An antibody Fv against a DUF465 domain-containing protein

The starting design was an antibody Fv set against a helical surface of its target, a DUF465 domain-containing protein. All structures and binding outcomes here were predicted by computer, and none was measured.

Target sequence: MATEDPGKIAAQLVELRVEHRDLDEAIARLAADRGADELTLKRLKKRKLRIKDMITALESRLIPDLDA

Starting design: VH: QVQLQESGPGLVKPSETLSLTCTVSGGSINSDDYSWGWIRQPPGKGLEWIGSIYYEGATNYNPSLKSRVTISVDTSKNQFSLKMNSMTAADTAVYYCARQDESFSPDDFGSYGPYIDYWGQGTLVTVSS VL: QSALTQPPSVSGAPGQRVAISCTGSSANPGSPRRVHWYQQLPRTAPKLLIYGSSLRPSGVPDRFSGSQSGTSASLVITGLQPEDEADYFCQSGSIVTQLIVFGTGTKVTVL

Predicted starting complex, target first:
């Protein structure tokens, strides 16, 4: 890996949190649509879980003293 | 090591339907980390993404083309396909199939897709009256 | 749909540095999105050159580098070589919509 620059990690977290929120809103809109494609909805939910895992991993790298 | 190969007719009459198939070799189409896409390029011009499909059947389409495009997958043959209705001269292009990488890795910071890691060779489709 | 804007052409002598910009709206390259780059040699299919704004796949020389800031991304070629003469396309995508958008393309000419 190139770097563990905390400023770069924080910037990536901002990006991922925006994407997670946008995805959560898209899932809610699609789930409310009675004609919604169930496969598309399942795929969006999988993607949301993957983004959440990434956020958790990056948060772990950013807060070393808080876990101690 | 993964290879993608387009097949289908090179000449289509106006108003007819284009049908192309992409055969995937050196890897399985059954994967949660990839989706399977179609891109086209009119001669001397830029790239236009058409759409993609996951192995279980979920699709995404370029909104400007969605009304006339269908992408399908046949996992038993390790293939995916493109149908495009109502072809016109403006649809003359080289058509590429592609593997779209959507994998996530905490070790590859900022590396997340979708992006295309493998392209087919491309096949020229001419629409001629 | 909005395309990513690239200069139509750039040129440089062998050994020189050229840079290609990729600019979009707030919905394309910028804070929440990643920019990827493809090289298309004459009469060939494109190939992945840079992904995740700055990462190189195996086999891509380190004279190719990418960066992203704000709503703009850049591909830099240092030590320009005759075989770098090609078309270069940037691309962004959305994890949310899965839509893929390509840049307008840049022809690199080696003088």
């Amino acid at each position: 890996m190139a770097t563990e620059d905390p400023g770069k990690i924080a910037a990536q977290l901002v990006e991922l949190r925006v994407e997670h929120r946008d995805l959560d809103e898209a899932i809610a809109r699609l789930a409310a649509d009675r004609g919604a494609d169930e496969l598309t909805l399942k795929r969006l939910k999988k993607r949301k879980l993957r983004i959440k895992d990434m956020i958790t991993a990056l948060e772990s790298r950013l807060i070393p003293d808080l876990d101690a | 090591q993964v290879q993608l190969q387009e097949s289908g007719p090179g000449l289509v009459k106006p108003s007819e339907t284009l049908s192309l198939t992409c055969t995937v070799s050196g890897g399985s189409i059954n994967s949660d980390d990839y989706s399977w896409g179609w891109i086209r390029q009119p001669p001397g011009k830029g790239l236009e993404w058409i759409g993609s499909i996951y192995y279980e059947g979920a699709t995404n389409y370029n909104p400007s083309l969605k009304s006339r495009v269908t992408i399908s997958v046949d996992t038993s043959k390790n293939q995916f396909s493109l149908k495009m209705n109502s072809m016109t001269a403006a649809d003359t292009a080289v058509y590429y199939c592609a593997r779209q990488d959507e994998s996530f890795s905490p070790d590859d910071f900022g590396s997340y897709g979708p992006y295309i890691d493998y392209w087919g060779q491309g096949t020229l489709v001419t629409v001629s009256s | 749909q909005s395309a990513l804007t690239q200069p139509p052409s750039v040129s440089g002598a062998p050994g020189q540095r050229v840079a290609i910009s990729c600019t979009g709206s707030s919905a394309n390259p910028g804070s929440p999105r990643r920019v990827h780059w493809y090289q298309q040699l004459p009469r060939t299919a494109p190939k992945l050159l840079i992904y995740g704004s700055s990462l190189r796949p195996s086999g891509v020389p380190d004279r190719f580098s990418g960066s992203q800031s704000g709503t703009s991304a850049s591909l830099v070629i240092t030590g320009l070589q005759p075989e770098d003469e090609a078309d270069y396309f940037c691309q962004s995508g959305s994890i949310v919509t899965q839509l893929i958008v390509f840049g307008t393309g840049t022809k690199v000419t080696v003088l």

Numbering runs sequentially along each chain rather than by an antibody scheme. Binder residues are marked VH or VL, and unmarked residues belong to the target.

VH CDR1 and CDR2 faced a basic patch, where VH Asp32, Asp33 and Glu56 formed salt bridges with Arg43, Lys46 and Arg50, and VH Tyr54 lay against Arg43 and hydrogen-bonded to Arg47. In CDR3, VH Phe104 rested on Arg50, VH Asp107 paired with Arg61, and VH Phe109 touched Ile9 and Leu58. VL Arg34 paired with Glu15 and Glu19, while VL Ile95 and Val96 covered Glu19, Leu23, Arg47 and Ile51. Each mutant was compared with its parent, the best design up to that point.

1. VH p.Phe104Leu, in CDR3, ranked better and became the parent. Phenylalanine had rested only on Arg50, whereas leucine nestled among Arg47, Arg50, Ile51 and Met54, suggesting that a compact, branched side chain fitted better. The pose shifted: VH Ser111 gained hydrogen bonds to Glu19 and Arg47, and VH Glu102 a backbone hydrogen bond to Arg47. The VH Tyr54 hydrogen bond and the polar links to Arg61 were lost.

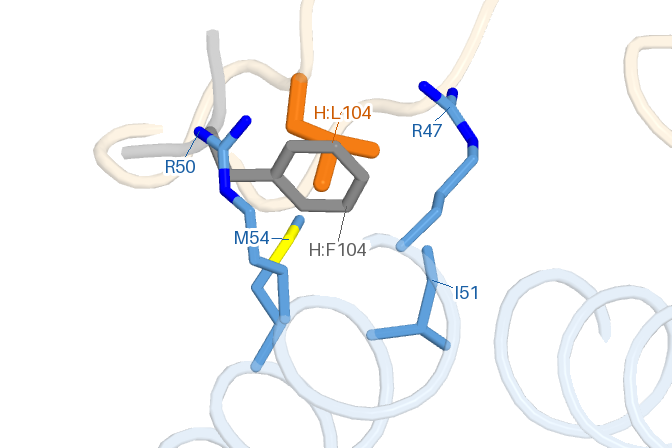
VH p.Phe104Leu with target Arg47, Arg50, Ile51 and Met54, showing the old side chain in gray, the new one in orange and target residues in blue. Here and below, any dashes link polar atoms that lie close in one sampled model; some don't hold up in repeat predictions, and the text doesn't count them.

2. VH p.Tyr54Gln with VH p.Ser111Glu was predicted to bind far worse. In a shifted pose, VH Gln54 still lay against Arg43, but VH Glu111 made neither of serine's hydrogen bonds, and VH Asp32 and Glu56 lost their salt bridges to Arg43. A larger, negative side chain may have been unwelcome near Glu19, though either mutation could have caused the drop.

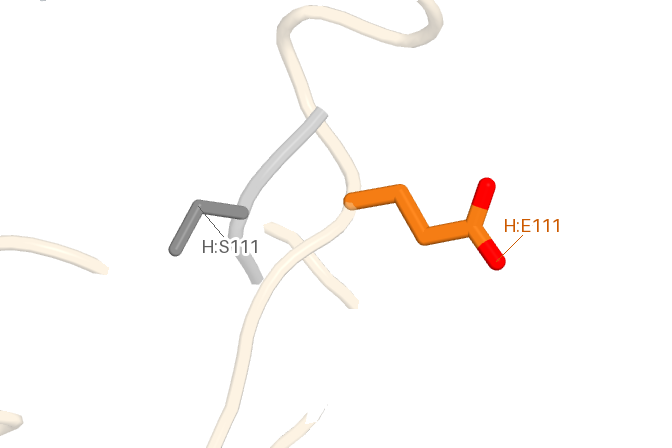
VH p.Ser111Glu, with the old binder laid onto the new pose and no target residue near enough to draw.

3. With VH p.Leu104Arg, predicted affinity decreased sharply, and no reliable binding pose emerged. Leucine had sat against Ile51, Met54 and two arginines. A positive charge there would probably face repulsion while giving up hydrophobic packing.

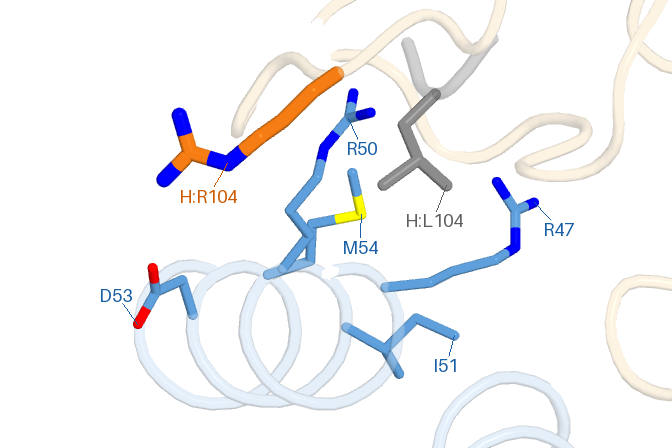
VH p.Leu104Arg with target Arg47, Arg50, Ile51, Asp53 and Met54.

4. VH p.Phe109Val, also in CDR3, ranked worse. The parent's ring spanned Ala2, Met54, Ala57, Leu58 and Arg61, but valine reached only Gln12 and Leu58, and VH Leu104 slipped off Met54. Valine was apparently too small for this broad, largely hydrophobic patch.

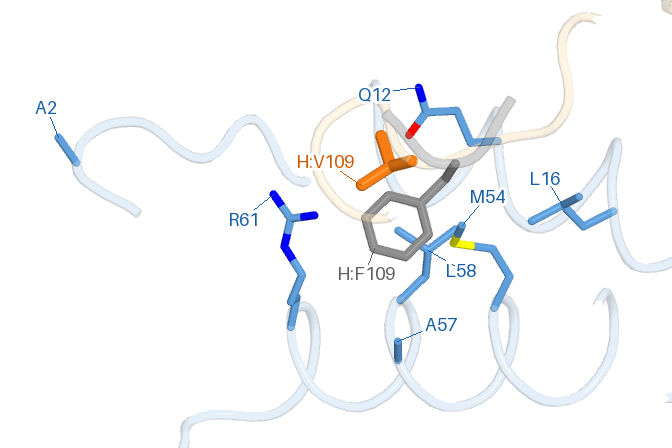
VH p.Phe109Val with target residues including Gln12, Met54, Ala57, Leu58 and Arg61.

5. VH p.Asp32Trp with VL p.Arg33Lys, both in CDR1 loops, increased predicted affinity, and both were carried forward. Tryptophan gave up the salt bridges to Arg43 and Lys46, kept the backbone hydrogen bond to Arg43, and lay across Arg43, Lys46, Arg47 and Arg50. Long basic side chains offer an indole both nonpolar surface and cation–π interactions. VL Arg33 had only grazed Val18 and its replacement made no lasting contact, so tryptophan was the likelier contributor, although it was not tested alone.

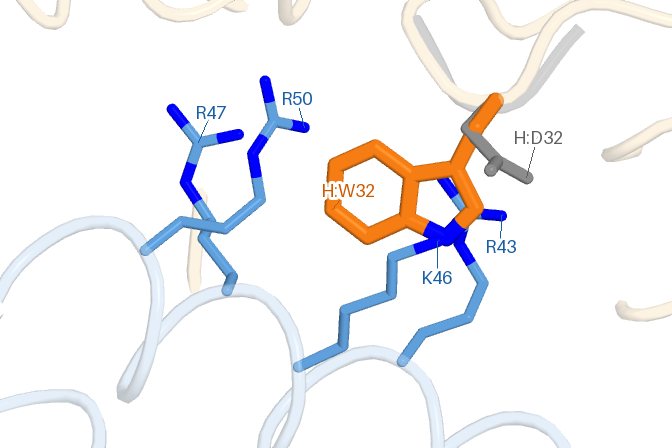
VH p.Asp32Trp with target Arg43, Lys46, Arg47 and Arg50.

6. The combination of VH p.Tyr54Gln, VH p.Glu56Phe and VL p.Arg34Tyr ranked far worse and could not be placed reliably on the target. It removed the ring against Arg43, the VH Glu56 salt bridge to Arg43 and the VL Arg34 salt bridge to Glu15. Any of these losses might have mattered.

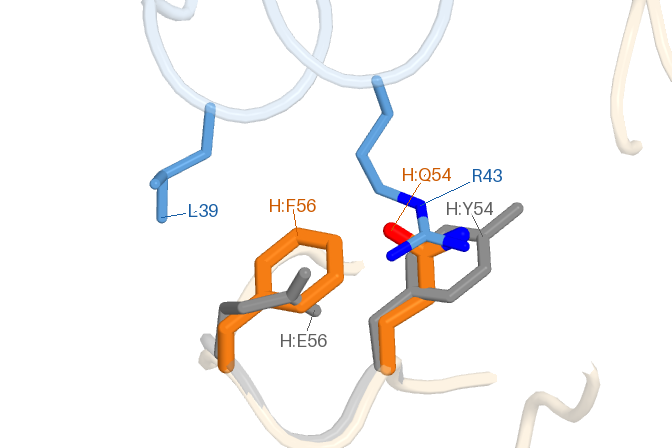
VH p.Glu56Phe and VH p.Tyr54Gln laid onto the earlier pose, with target Leu39 and Arg43.

7. VH p.Leu104Tyr was predicted to be very harmful. Tyrosine touched Arg50 and Met54 but lost leucine's contacts with Arg47 and Ile51. The pose moved, restoring the VH Tyr54–Arg47 and VH Asp107–Arg61 pairings but breaking hydrogen bonds from CDR3 to Gln12, Glu19 and Arg47. Like the original phenylalanine, this ring seemed unable to settle where leucine did.

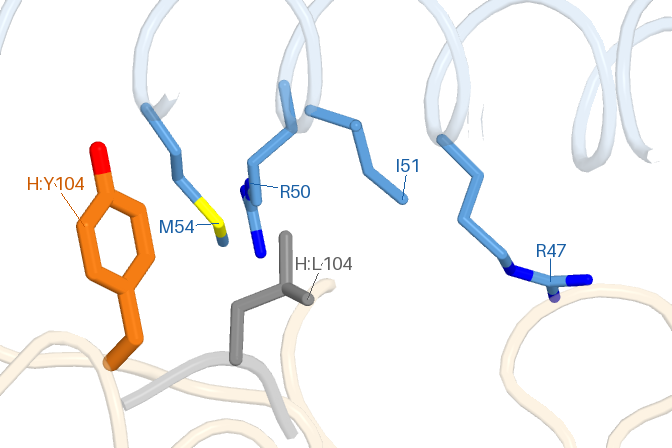
VH p.Leu104Tyr with target Arg47, Arg50, Ile51 and Met54.

8. VH p.Glu102Asn with VH p.Asp107Glu, both in CDR3, ranked about level with the parent and was not kept. VH Asn102 preserved the hydrogen bond to Arg47, a backbone interaction that need not depend on the side chain. VH residue 107 had no stable contact before or after, consistent with the neutral result.

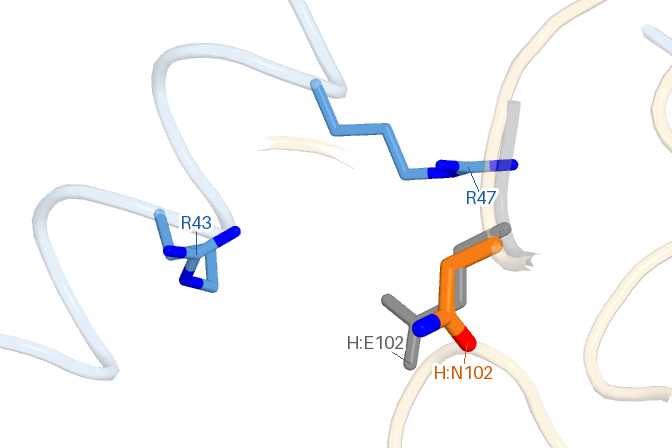
VH p.Glu102Asn with target Arg43 and Arg47.

9. VH p.Gly110Ser with VL p.Ser31Lys left predicted affinity essentially unchanged, so the parent stayed. VH Ser110 brushed Met54, as glycine had. VL Lys31 newly reached Val18 and formed a salt bridge with Asp22. Exposed salt bridges often add little because water competes for both charges, which may have applied here.

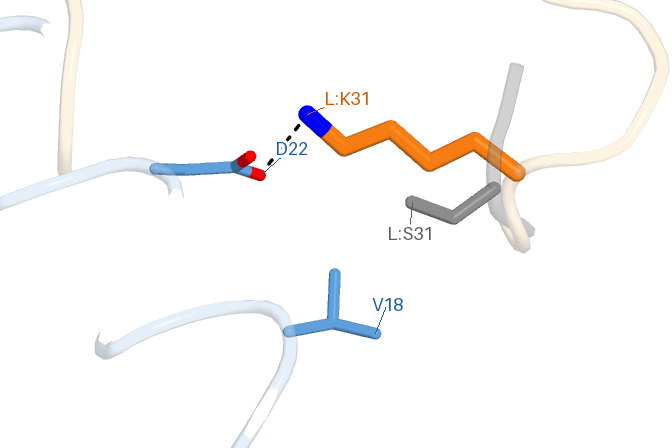
VL p.Ser31Lys with target Val18 and Asp22.

10. The mutant carrying VH p.Trp32Asp, VH p.Tyr54Leu and VL p.Ser54Asp was predicted to bind far worse, with no dependable pose. VL Ser54, in CDR2, had made no sustained contact. The VH mutations removed both rings lying on Arg43, which was the more plausible cause.

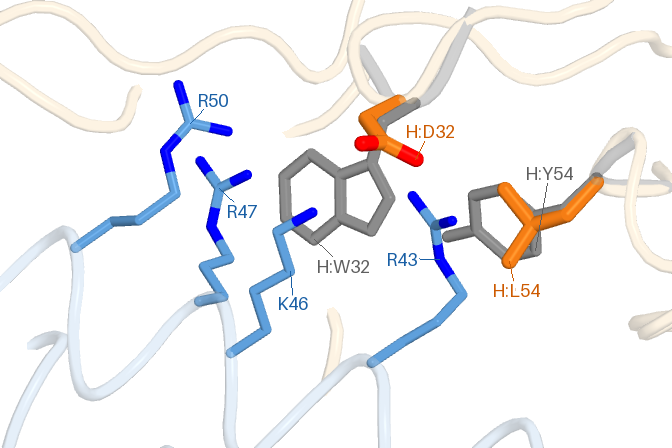
VH p.Trp32Asp and VH p.Tyr54Leu laid onto the earlier pose, with target Arg43, Lys46, Arg47 and Arg50.

11. For VH p.Ser103Asn with VL p.Val96Tyr, both in CDR3 loops, predicted affinity fell steeply and the pose was uncertain. VH Ser103 had only skimmed Arg47, while VL Val96 had fitted against Asp22, Leu23 and Ala26. Tyrosine may have been too bulky for that helix face, but the asparagine could not be excluded.

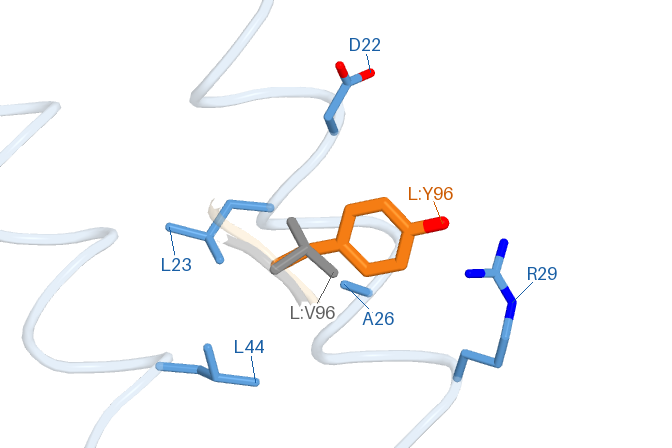
VL p.Val96Tyr with target Asp22, Leu23, Ala26, Arg29 and Leu44.

12. VH p.Phe109Val, now made in the parent carrying VH Trp32, was predicted to bind worse. Valine touched only Gln12, abandoning Met54, Ala57, Leu58 and Arg61, and VH Ser111 lost its hydrogen bond to Glu19. The same result in two backgrounds strengthened the case for a large side chain here.

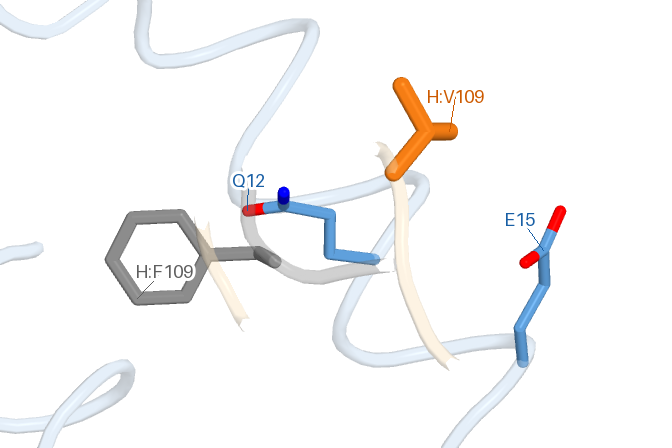
VH p.Phe109Val, with the old binder laid onto the new pose, beside target Gln12 and Glu15.

13. VH p.Asp33Glu with VH p.Tyr54Arg ranked far worse and yielded no trustworthy pose. Arginine put a positive charge where tyrosine had lain against Arg43, probably inviting repulsion. Glutamate kept the charge that had paired with Arg50, but its extra length may have disturbed that salt bridge.

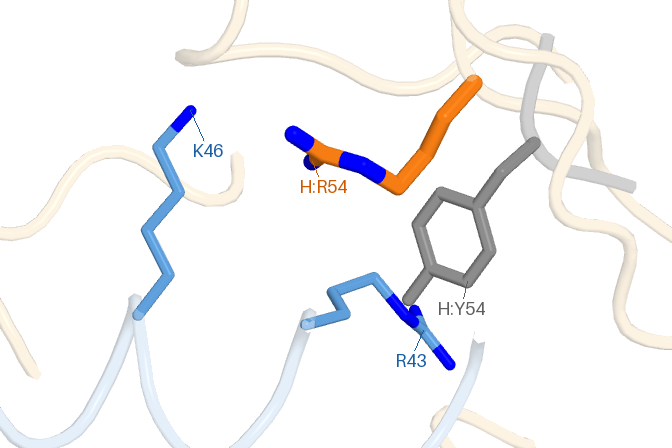
VH p.Tyr54Arg with target Arg43 and Lys46.

14. VH p.Ser103Thr with VL p.Ile95Met was predicted to be harmful. Threonine lost serine's faint contact with Arg47. Methionine, in VL CDR3, stayed against Arg47 but lost isoleucine's contact with Glu19, perhaps because a flexible, unbranched chain filled the space less well. Their effects could not be separated.

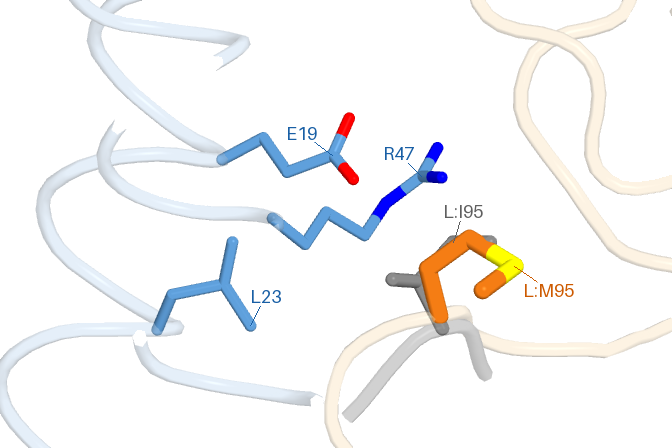
VL p.Ile95Met with target Glu19, Leu23 and Arg47.

15. VH p.Glu56Val with VL p.Ile95Lys greatly decreased predicted affinity, leaving no convincing pose. Valine could not maintain the salt bridge to Arg43. Lysine might have paired with Glu19, but it also replaced a hydrophobic contact with a positive charge beside Arg47.

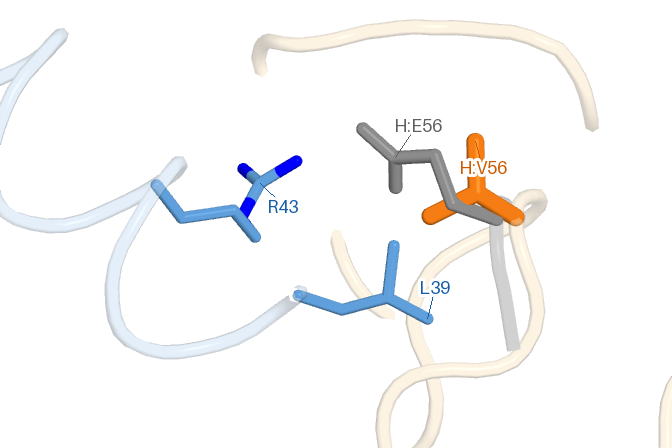
VH p.Glu56Val laid onto the earlier pose, with target Leu39 and Arg43.

16. VL p.Pro32Ser, in CDR1, ranked far worse. Proline had made no steady contact, and serine merely grazed Glu15 and Glu19. Elsewhere, VH Glu102 traded its backbone hydrogen bond to Arg47 for a salt bridge, and VH Asp108 lost its backbone hydrogen bond to Gln12. These changes did not clearly explain so large a drop, but proline's rigidity may have supported the loop.

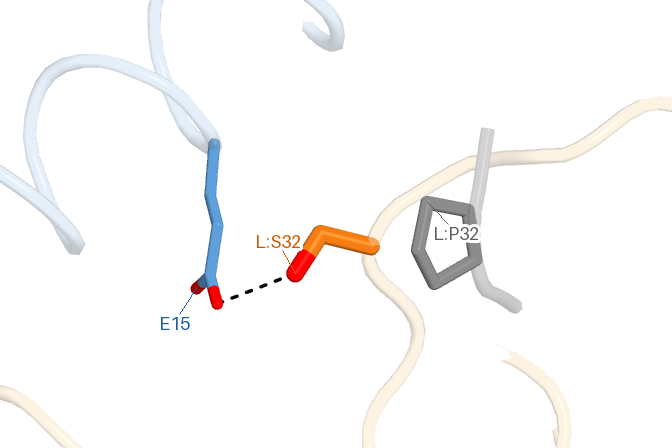
VL p.Pro32Ser with target Glu15.

17. Together, VH p.Ser103Glu, VH p.Ser111Phe and VL p.Ile95Lys were predicted to bind far worse, and no pose was well supported. All three parent residues had met Arg47, though VH Ser103 only lightly. Phenylalanine could not reproduce the VH Ser111 hydrogen bonds to Glu19 and Arg47, and lysine again put charge in isoleucine's place. No single mutation could be blamed.

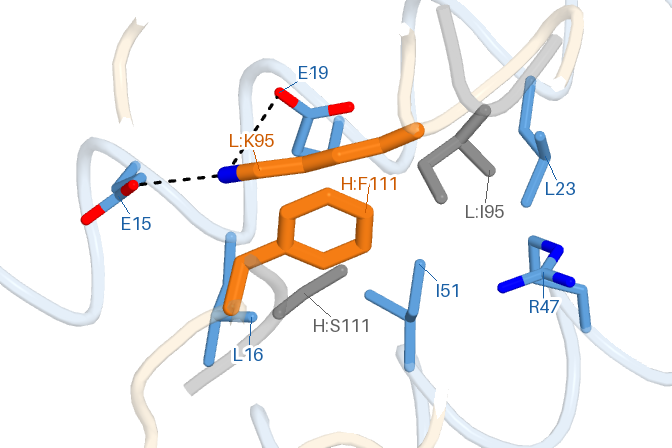
VH p.Ser111Phe and VL p.Ile95Lys with target residues including Glu19, Leu23, Arg47 and Ile51.

18. The mutant carrying VH p.Tyr54Phe, VH p.Ala58Val and VH p.Glu102Asn was predicted to bind better and became the parent. VH Phe54 kept a ring against Arg43, and VH Asn102 kept the backbone hydrogen bond to Arg47. In CDR2, alanine had just brushed Asp37, Leu39 and Thr40, whereas valine sat firmly against Leu39 and Thr40. That added packing was a plausible source of the gain, though it was never isolated.

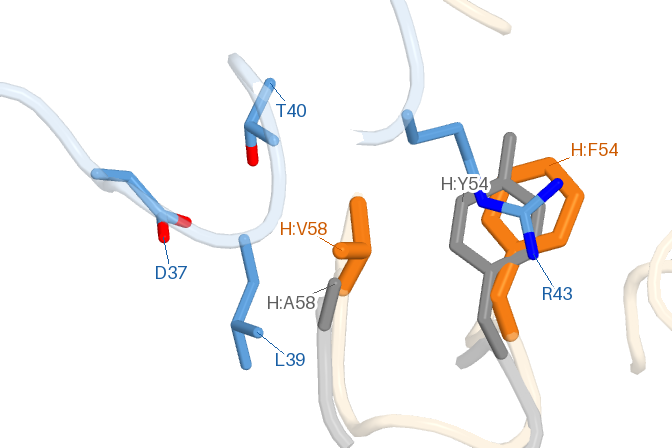
VH p.Ala58Val and VH p.Tyr54Phe with target Asp37, Leu39, Thr40 and Arg43.

This last mutant was the best overall, ranking far better than the start with a confidently predicted interface. It carried VH p.Asp32Trp, VH p.Tyr54Phe, VH p.Ala58Val, VH p.Glu102Asn, VH p.Phe104Leu and VL p.Arg33Lys.

Final design: VH: QVQLQESGPGLVKPSETLSLTCTVSGGSINSWDYSWGWIRQPPGKGLEWIGSIFYEGVTNYNPSLKSRVTISVDTSKNQFSLKMNSMTAADTAVYYCARQDNSLSPDDFGSYGPYIDYWGQGTLVTVSS VL: QSALTQPPSVSGAPGQRVAISCTGSSANPGSPKRVHWYQQLPRTAPKLLIYGSSLRPSGVPDRFSGSQSGTSASLVITGLQPEDEADYFCQSGSIVTQLIVFGTGTKVTVL

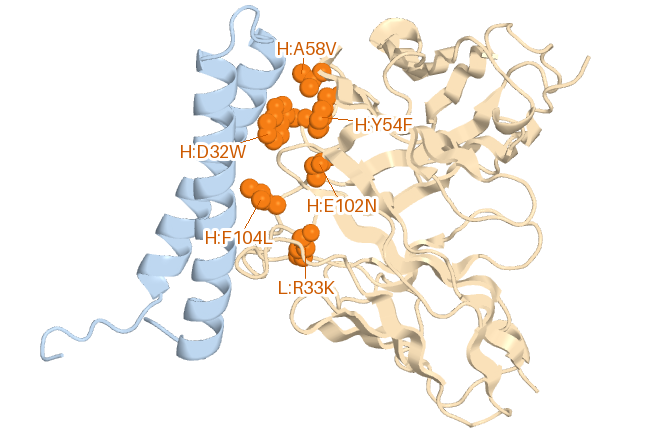
The final complex, with the target in pale blue, the binder in pale orange and side chains that differ from the start as orange spheres.

The predictions favored a binder that covered the target's basic patch with well-fitted nonpolar side chains as well as acidic ones. Single mutations gave the firmest lessons: leucine at VH 104 among Arg47, Arg50, Ile51 and Met54, rather than a ring or arginine; phenylalanine rather than valine at VH 109, over Met54, Ala57 and Leu58; and proline rather than serine at VL 32.

Combined mutations pointed, less certainly, to aromatic rings at VH 32 and 54 against Arg43, and to branched hydrophobic residues at VH 58, VL 95 and VL 96. The best design also retained a small hydrogen-bonding serine at VH 111 for Glu19 and Arg47, acids at VH 33 and 56 for Arg50 and Arg43, and VL Arg34 for Glu15. On these predictions, the things to avoid were positive charge beside the target's arginines, extra bulk at VH 104, VH 111 or VL 96, and assuming that another salt bridge meant a better design.